User: The target is a NIL domain-containing protein from Lactobacillales, possibly just one domain of it.

Target sequence: ALVHNLKDNEVFARLSYVGYTTDEPLIAGLFRDFNVTANILYGNIEILQETPVGSLLVILSGESAQLKAALGTLRDHHVTVELIKGGQSL

Starting antibody Fv, each chain numbered sequentially: VH: QVQLVQSGAEVKKPGASVKVSCKASGYTYTYQATHWVRQAPGQGLEWMGWILIKSGKTNYAQKFQGRVTMTRDTSISTAYMELSRLRSDDTAVYYCARNNGVFEHLVNRLIHYWGQGTLVTVSS VL: DIQMTQSPSSLSASVGDRVTITCRASQSVDYFLNWYQQKPGKAPKLLIYAILVLQSGVPSRFSGSGSGTDFTLTISSLQPEDFATYYCQQGYSSPITFGQGTKVEIK

Reply: All structures and binding effects here are computed predictions, not measurements.

User: Heavy L106 in CDR-H3 contacts target Y42, and light V53 in CDR-L2 contacts target F12 and L57. If we make heavy L106->V and light V53->D, do we lose predicted affinity?

Reply: Yes, it falls, and the binding pose becomes uncertain. Aspartate probably suits that greasy strand surface poorly, though the shorter heavy side chain may also contribute. The starting design remains the parent.

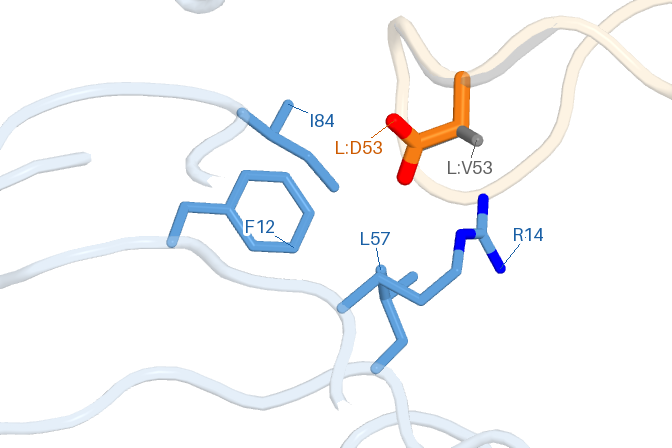
Light V53->D laid onto the parent's pose near target F12 and L57, with the old side chain gray, the new orange and target residues blue. Only one of the repeated predictions is pictured each time, with dashes for its possible hydrogen bonds; the text goes by what most predictions agree on, which may be fewer bonds.

User: Heavy Y27 in CDR-H1 lies against target I45 and I47, and light L52 in CDR-L2 against target F12. Would heavy Y27->E with light L52->K be a predicted gain or loss?

Reply: A loss. The glutamate only grazes target Y20, and the lysine target I84. The pose shifts, giving CDR-H3 new hydrogen bonds but pulling light Y31 off target L41 and I59. Trading hydrophobic packing for charges is the likely cost.

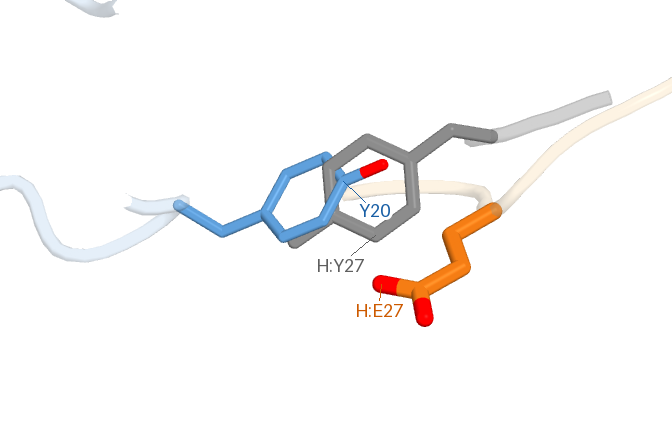
Heavy Y27->E near target Y20, with the parent laid onto the new pose.

User: If light L52->H alone were adopted, replacing the leucine against target F12, would it be worth keeping?

Reply: No, predicted binding declines, and the antibody cannot be placed reliably. This suggests that the site prefers leucine's nonpolar shape to a polar ring.

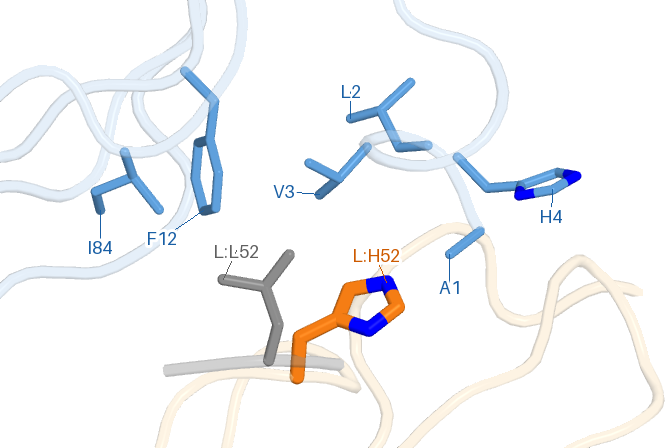
Light L52->H near target V3, H4 and F12.

User: Light D30 in CDR-L1 has no consistent target contact, while light L52 has target F12. Is the design with light D30->H and L52->N predicted to be the better binder?

Reply: No, it is predicted far worse, with no trustworthy pose. Another polar replacement for the leucine is a plausible cause, but the swap at light 30 could share the blame.

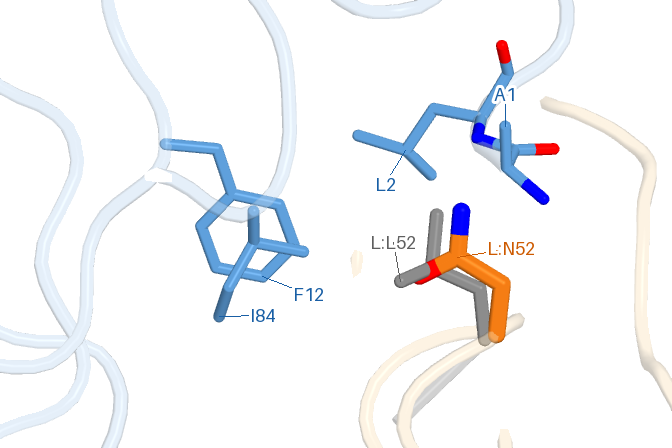
Light L52->N near target L2 and F12, laid onto the parent's pose.

User: Heavy Y27 touches target I45 and I47, and heavy Y29 touches target Y20 and I45. Tell me what heavy Y27->R with Y29->K does to predicted affinity.

Reply: It lowers it. The arginine merely brushes target I47, and the lysine target I45. Flexible, charged side chains probably cover these isoleucines less well than aromatic rings do.

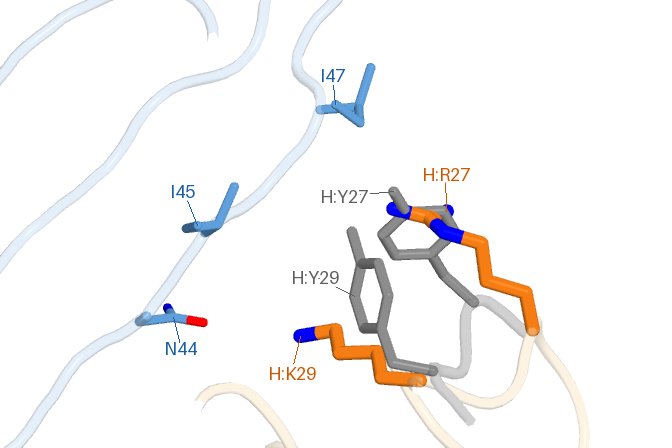
Heavy Y27->R and Y29->K near target I45 and I47, with the parent laid onto the new pose.

User: Heavy F103 in CDR-H3 rests on target G43 and L56. If we make heavy F103->Y, plus heavy Y29->G at the contact with target Y20 and I45, do we lose predicted affinity?

Reply: No, it is about the same, so the parent stays. The glycine makes no lasting contact and heavy V102 leaves target N44, while the new tyrosine meets target I40 and L56. The ring at heavy 29 seems dispensable here.

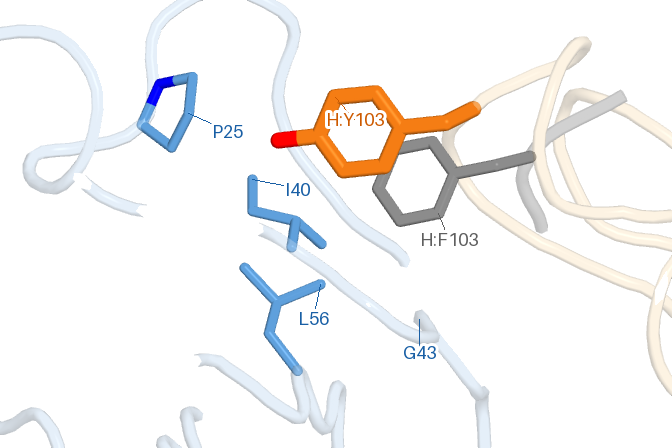
Heavy F103->Y near target I40 and L56.

User: Heavy G101 in CDR-H3 only skims target G43 and N44. Would heavy G101->S be a predicted gain or loss?

Reply: Neither one. Serine hydrogen-bonds to the backbone of target G43, while light S67 loses target H4. The new bond may only repay the cost of taking water away from its partners.

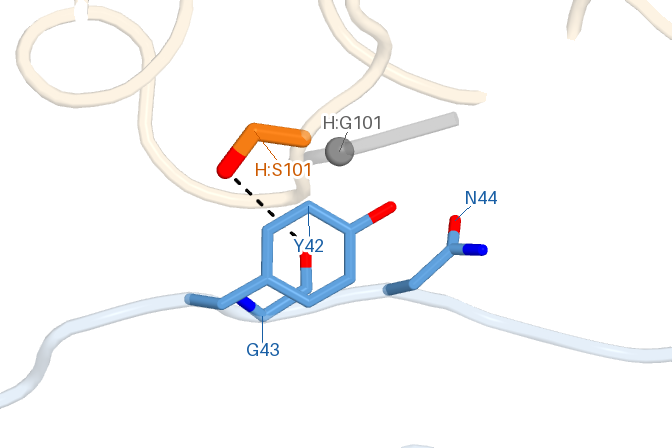
Heavy G101->S beside target G43 and N44.

User: Heavy N100 in CDR-H3 lightly touches target G43, N44 and I45. If heavy N100->T were adopted, would it be worth keeping?

Reply: No, predicted binding declines. Threonine sits against target Y42 and N44 and hydrogen-bonds to the backbone of target G43, so the contacts do not explain the loss.

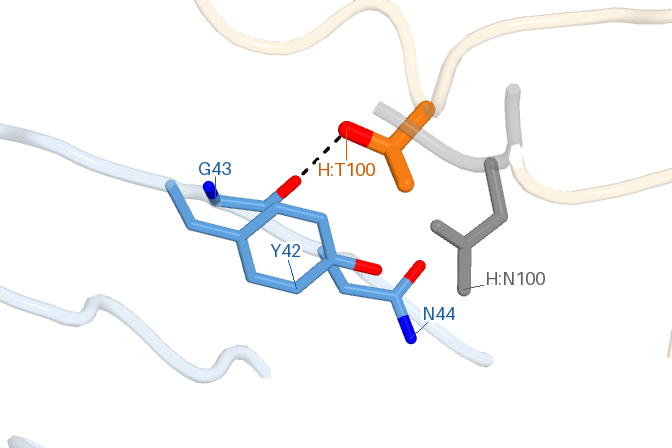
Heavy N100->T beside target Y42, G43 and N44.

User: Light F32 in CDR-L1 leans on target L41. Is the light F32->W design predicted to bind better?

Reply: No, it is predicted comparable. Tryptophan keeps that contact and adds a hydrogen bond to the backbone of target L41. The larger ring apparently fits without offering an advantage.

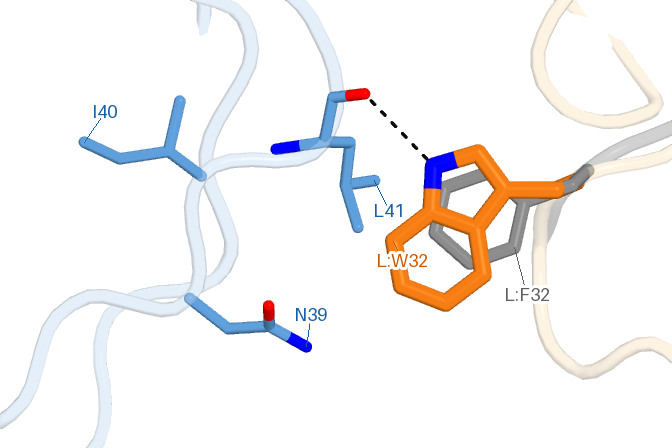
Light F32->W near target I40 and L41.

User: Heavy H112 in CDR-H3 has no stable target contact, and light V53 touches target F12 and L57. Tell me what heavy H112->K with light V53->M does to predicted affinity.

Reply: It lowers it and leaves the pose in doubt. Methionine is nonpolar but may be too long for valine's place; the added lysine could equally be responsible.

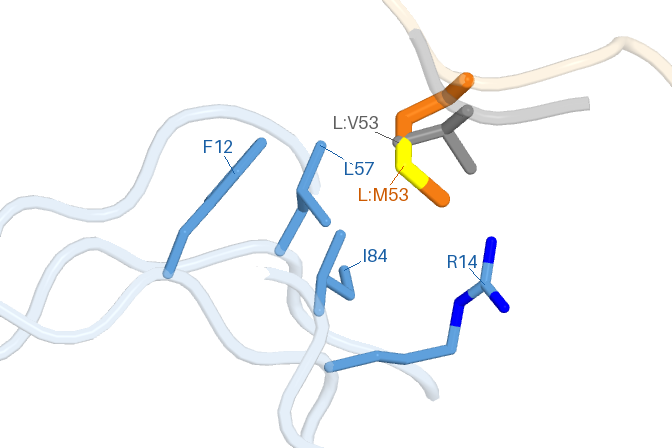
Light V53->M near target F12 and L57.

User: If we make heavy F103->Y alone, changing the ring against target G43 and L56, do we lose predicted affinity?

Reply: No, it is essentially kept. Tyrosine contacts target I40 and the helix residue E24; light F32 gains target Y42, and light S67 loses target H4. Either ring seems acceptable, and the parent retains phenylalanine.

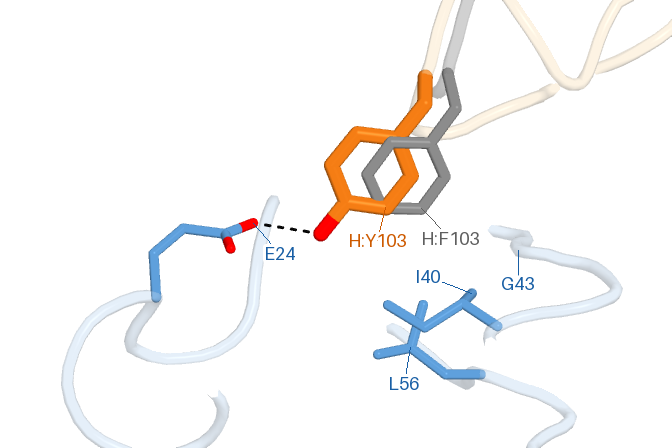
Heavy F103->Y near target E24 and I40.

User: Heavy L110 in CDR-H3 presses against target Y42. Would heavy L110->P be a predicted gain or loss?

Reply: A large loss, with no dependable pose. Proline restricts the backbone and lacks an amide hydrogen, so it may distort the loop that meets target Y42.

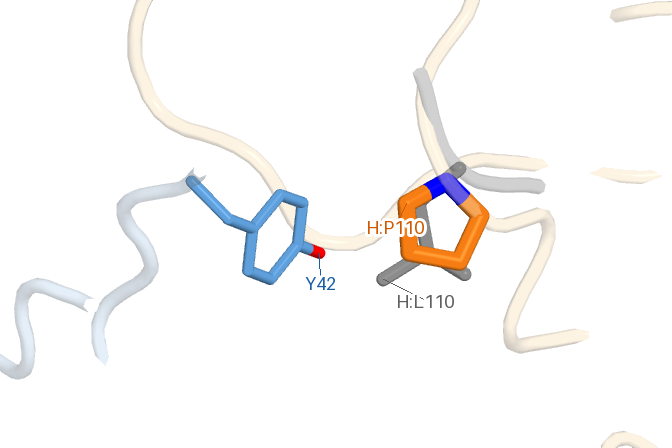
Heavy L110->P beside target Y42.

User: Heavy V102 in CDR-H3 lies along target G43, N44 and I45, with a backbone-to-backbone hydrogen bond to G43. Heavy L110 contacts target Y42. If heavy V102->I and L110->V were adopted, would they be worth keeping?

Reply: Yes, predicted binding improves, and this becomes the parent. Both positions keep their partners, and the hydrogen bond survives. Isoleucine may fill the space along the strand better, but neither swap can be credited alone.

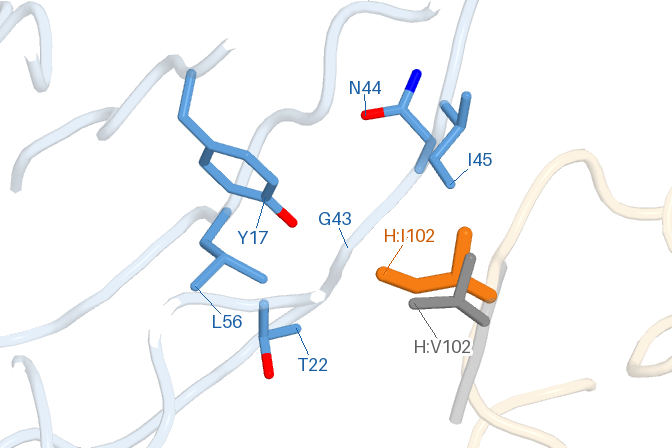
Heavy V102->I beside target G43, N44 and I45.

User: Heavy I102 holds those same contacts, and light L52 now touches target H4 and F12. Is the design with heavy I102->V and light L52->K predicted to bind better?

Reply: No, it is predicted far worse, and its placement is unreliable. The lysine is suspect, given the earlier polar swaps there, though undoing the isoleucine may add to the loss.

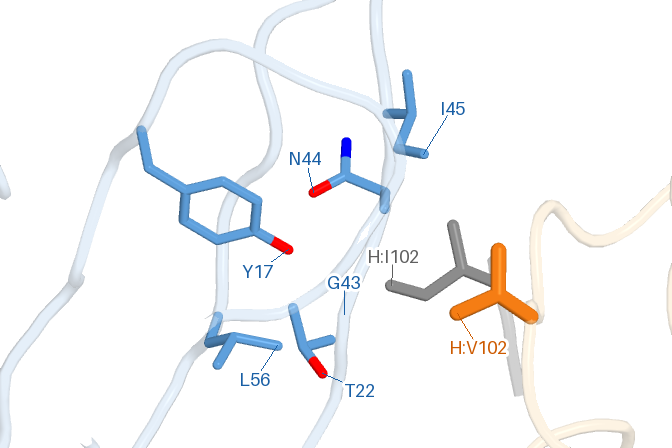
Heavy I102->V near target G43 and I45, laid onto the parent's pose.

User: Light Y31 in CDR-L1 covers target L41 and I59. Tell me what light Y31->N does to predicted affinity.

Reply: It raises it, making this the new parent. Asparagine hydrogen-bonds to the backbone of target A1 and V3, and nestles against target L2, V3 and L41. A small amide probably suits the exposed backbone of the target's N-terminal loop better than a bulky ring.

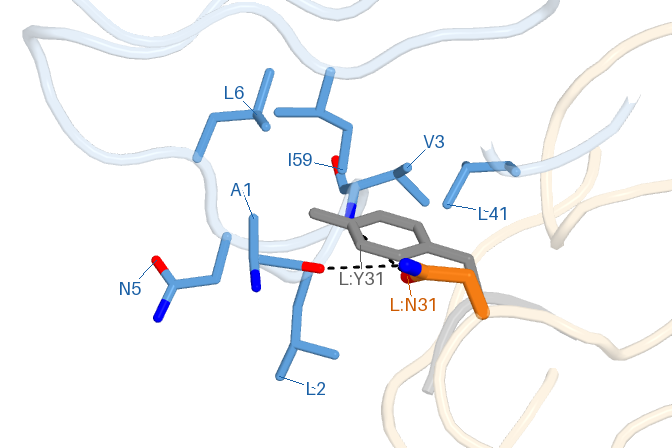
Light Y31->N near target A1, V3 and L41.

User: Heavy H105 in CDR-H3 makes no persistent target contact. If we make heavy H105->Y, do we lose predicted affinity?

Reply: Yes, it falls. Tyrosine hardly reaches target I40. Heavy L106 gains contact with target Y42, but heavy N100 loses a hydrogen bond to it, so the larger ring may unsettle the loop for little return.

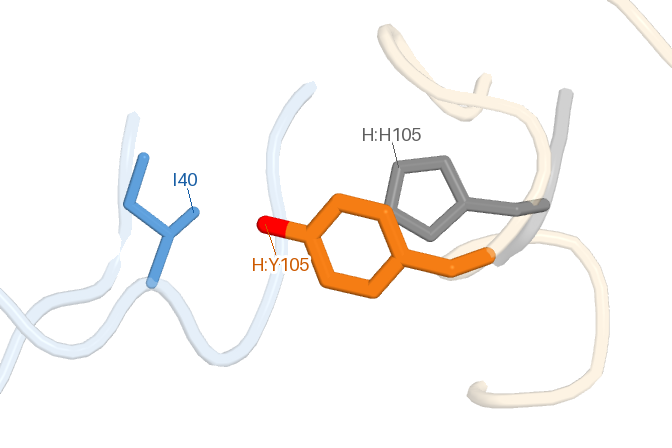
Heavy H105->Y near target I40.

User: Light F32 contacts target L41. Light Y49, in the framework, touches target L57 and hydrogen-bonds to target R14. Would light F32->I with Y49->M be a predicted gain or loss?

Reply: A large gain, and the parent takes both swaps. Each keeps its leucine contact and adds target Y42. The bond to target R14 goes, as do those from heavy N100 and G101 to target Y42, while CDR-H3 gains packing with target I40, Y42 and I45. Slimmer side chains may let target Y42 settle between the chains, though their separate contributions are unknown.

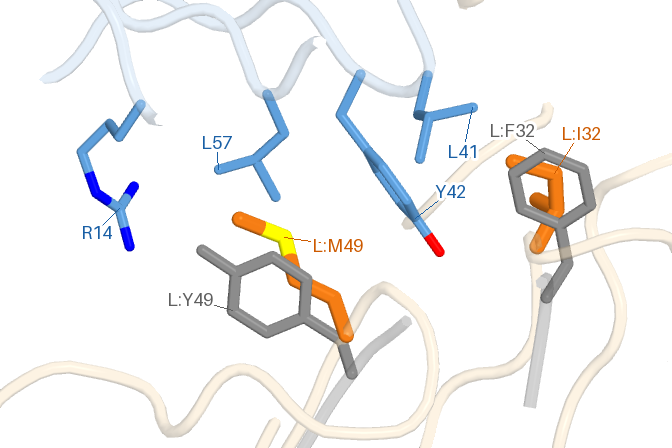
Light Y49->M and F32->I around target L41, Y42 and L57.

User: Heavy L106 and light A50 in CDR-L2 both touch target Y42, and the alanine's backbone hydrogen-bonds to it. If heavy L106->V and light A50->L were adopted, would they be worth keeping?

Reply: No, predicted binding declines. The valine keeps target Y42, but the leucine contacts target L41 and L57 instead, without the hydrogen bond, and light I32 loses target L41. Crowding at light 50 is plausible, although heavy L106->V also appeared in an earlier loss.

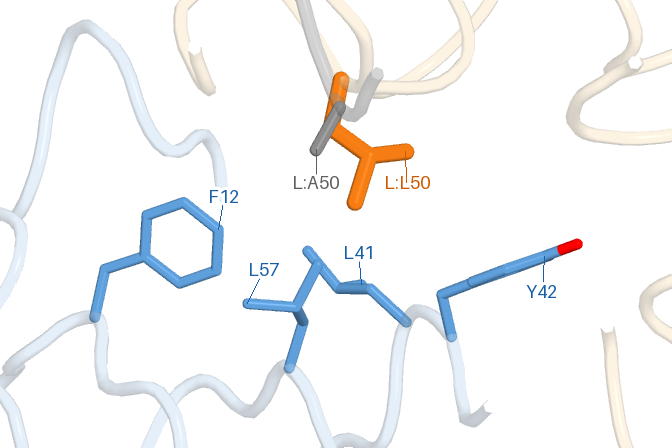
Light A50->L near target L41, Y42 and L57.

User: Which design is best overall, and what does this target want?

Reply: The best carries heavy V102->I and L110->V with light Y31->N, F32->I and Y49->M. It is predicted to bind far better than the start, with a confidently modelled interface.

Final sequences: VH: QVQLVQSGAEVKKPGASVKVSCKASGYTYTYQATHWVRQAPGQGLEWMGWILIKSGKTNYAQKFQGRVTMTRDTSISTAYMELSRLRSDDTAVYYCARNNGIFEHLVNRVIHYWGQGTLVTVSS VL: DIQMTQSPSSLSASVGDRVTITCRASQSVDNILNWYQQKPGKAPKLLIMAILVLQSGVPSRFSGSGSGTDFTLTISSLQPEDFATYYCQQGYSSPITFGQGTKVEIK

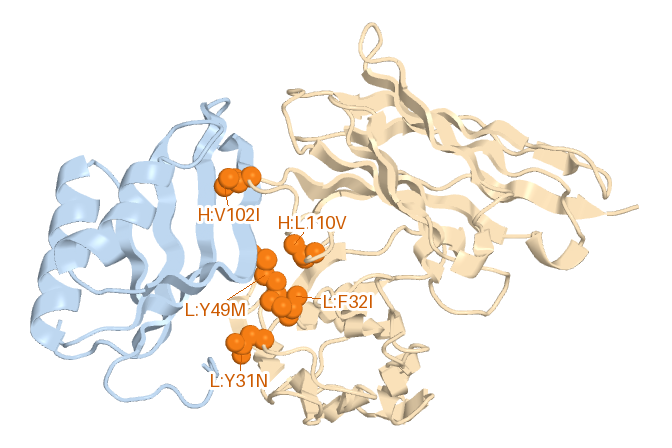
The final complex, with the target pale blue, the binder pale orange and side chains that differ from the start as orange spheres.

The predictions favor enclosing target Y42 with nonpolar side chains at heavy L106 and V110 and light I32, M49 and A50, with hydrogen bonds from light N34 and the light A50 backbone. Along target G43 to I45, they favor backbone pairing by heavy N100 and I102, with an aromatic ring at heavy 103 near target I40. Elsewhere they favor a small amide at light 31 for the target's N-terminal backbone, and aliphatic light L52 and V53 against target F12.

They disfavor polar residues at light 52, proline at heavy 110, threonine at heavy 100 and tyrosine at heavy 105. Evidence against charges at heavy 27 and 29 or light 53, and against bulk at light 50, comes only from paired swaps. An extra hydrogen bond does not by itself ensure better predicted binding.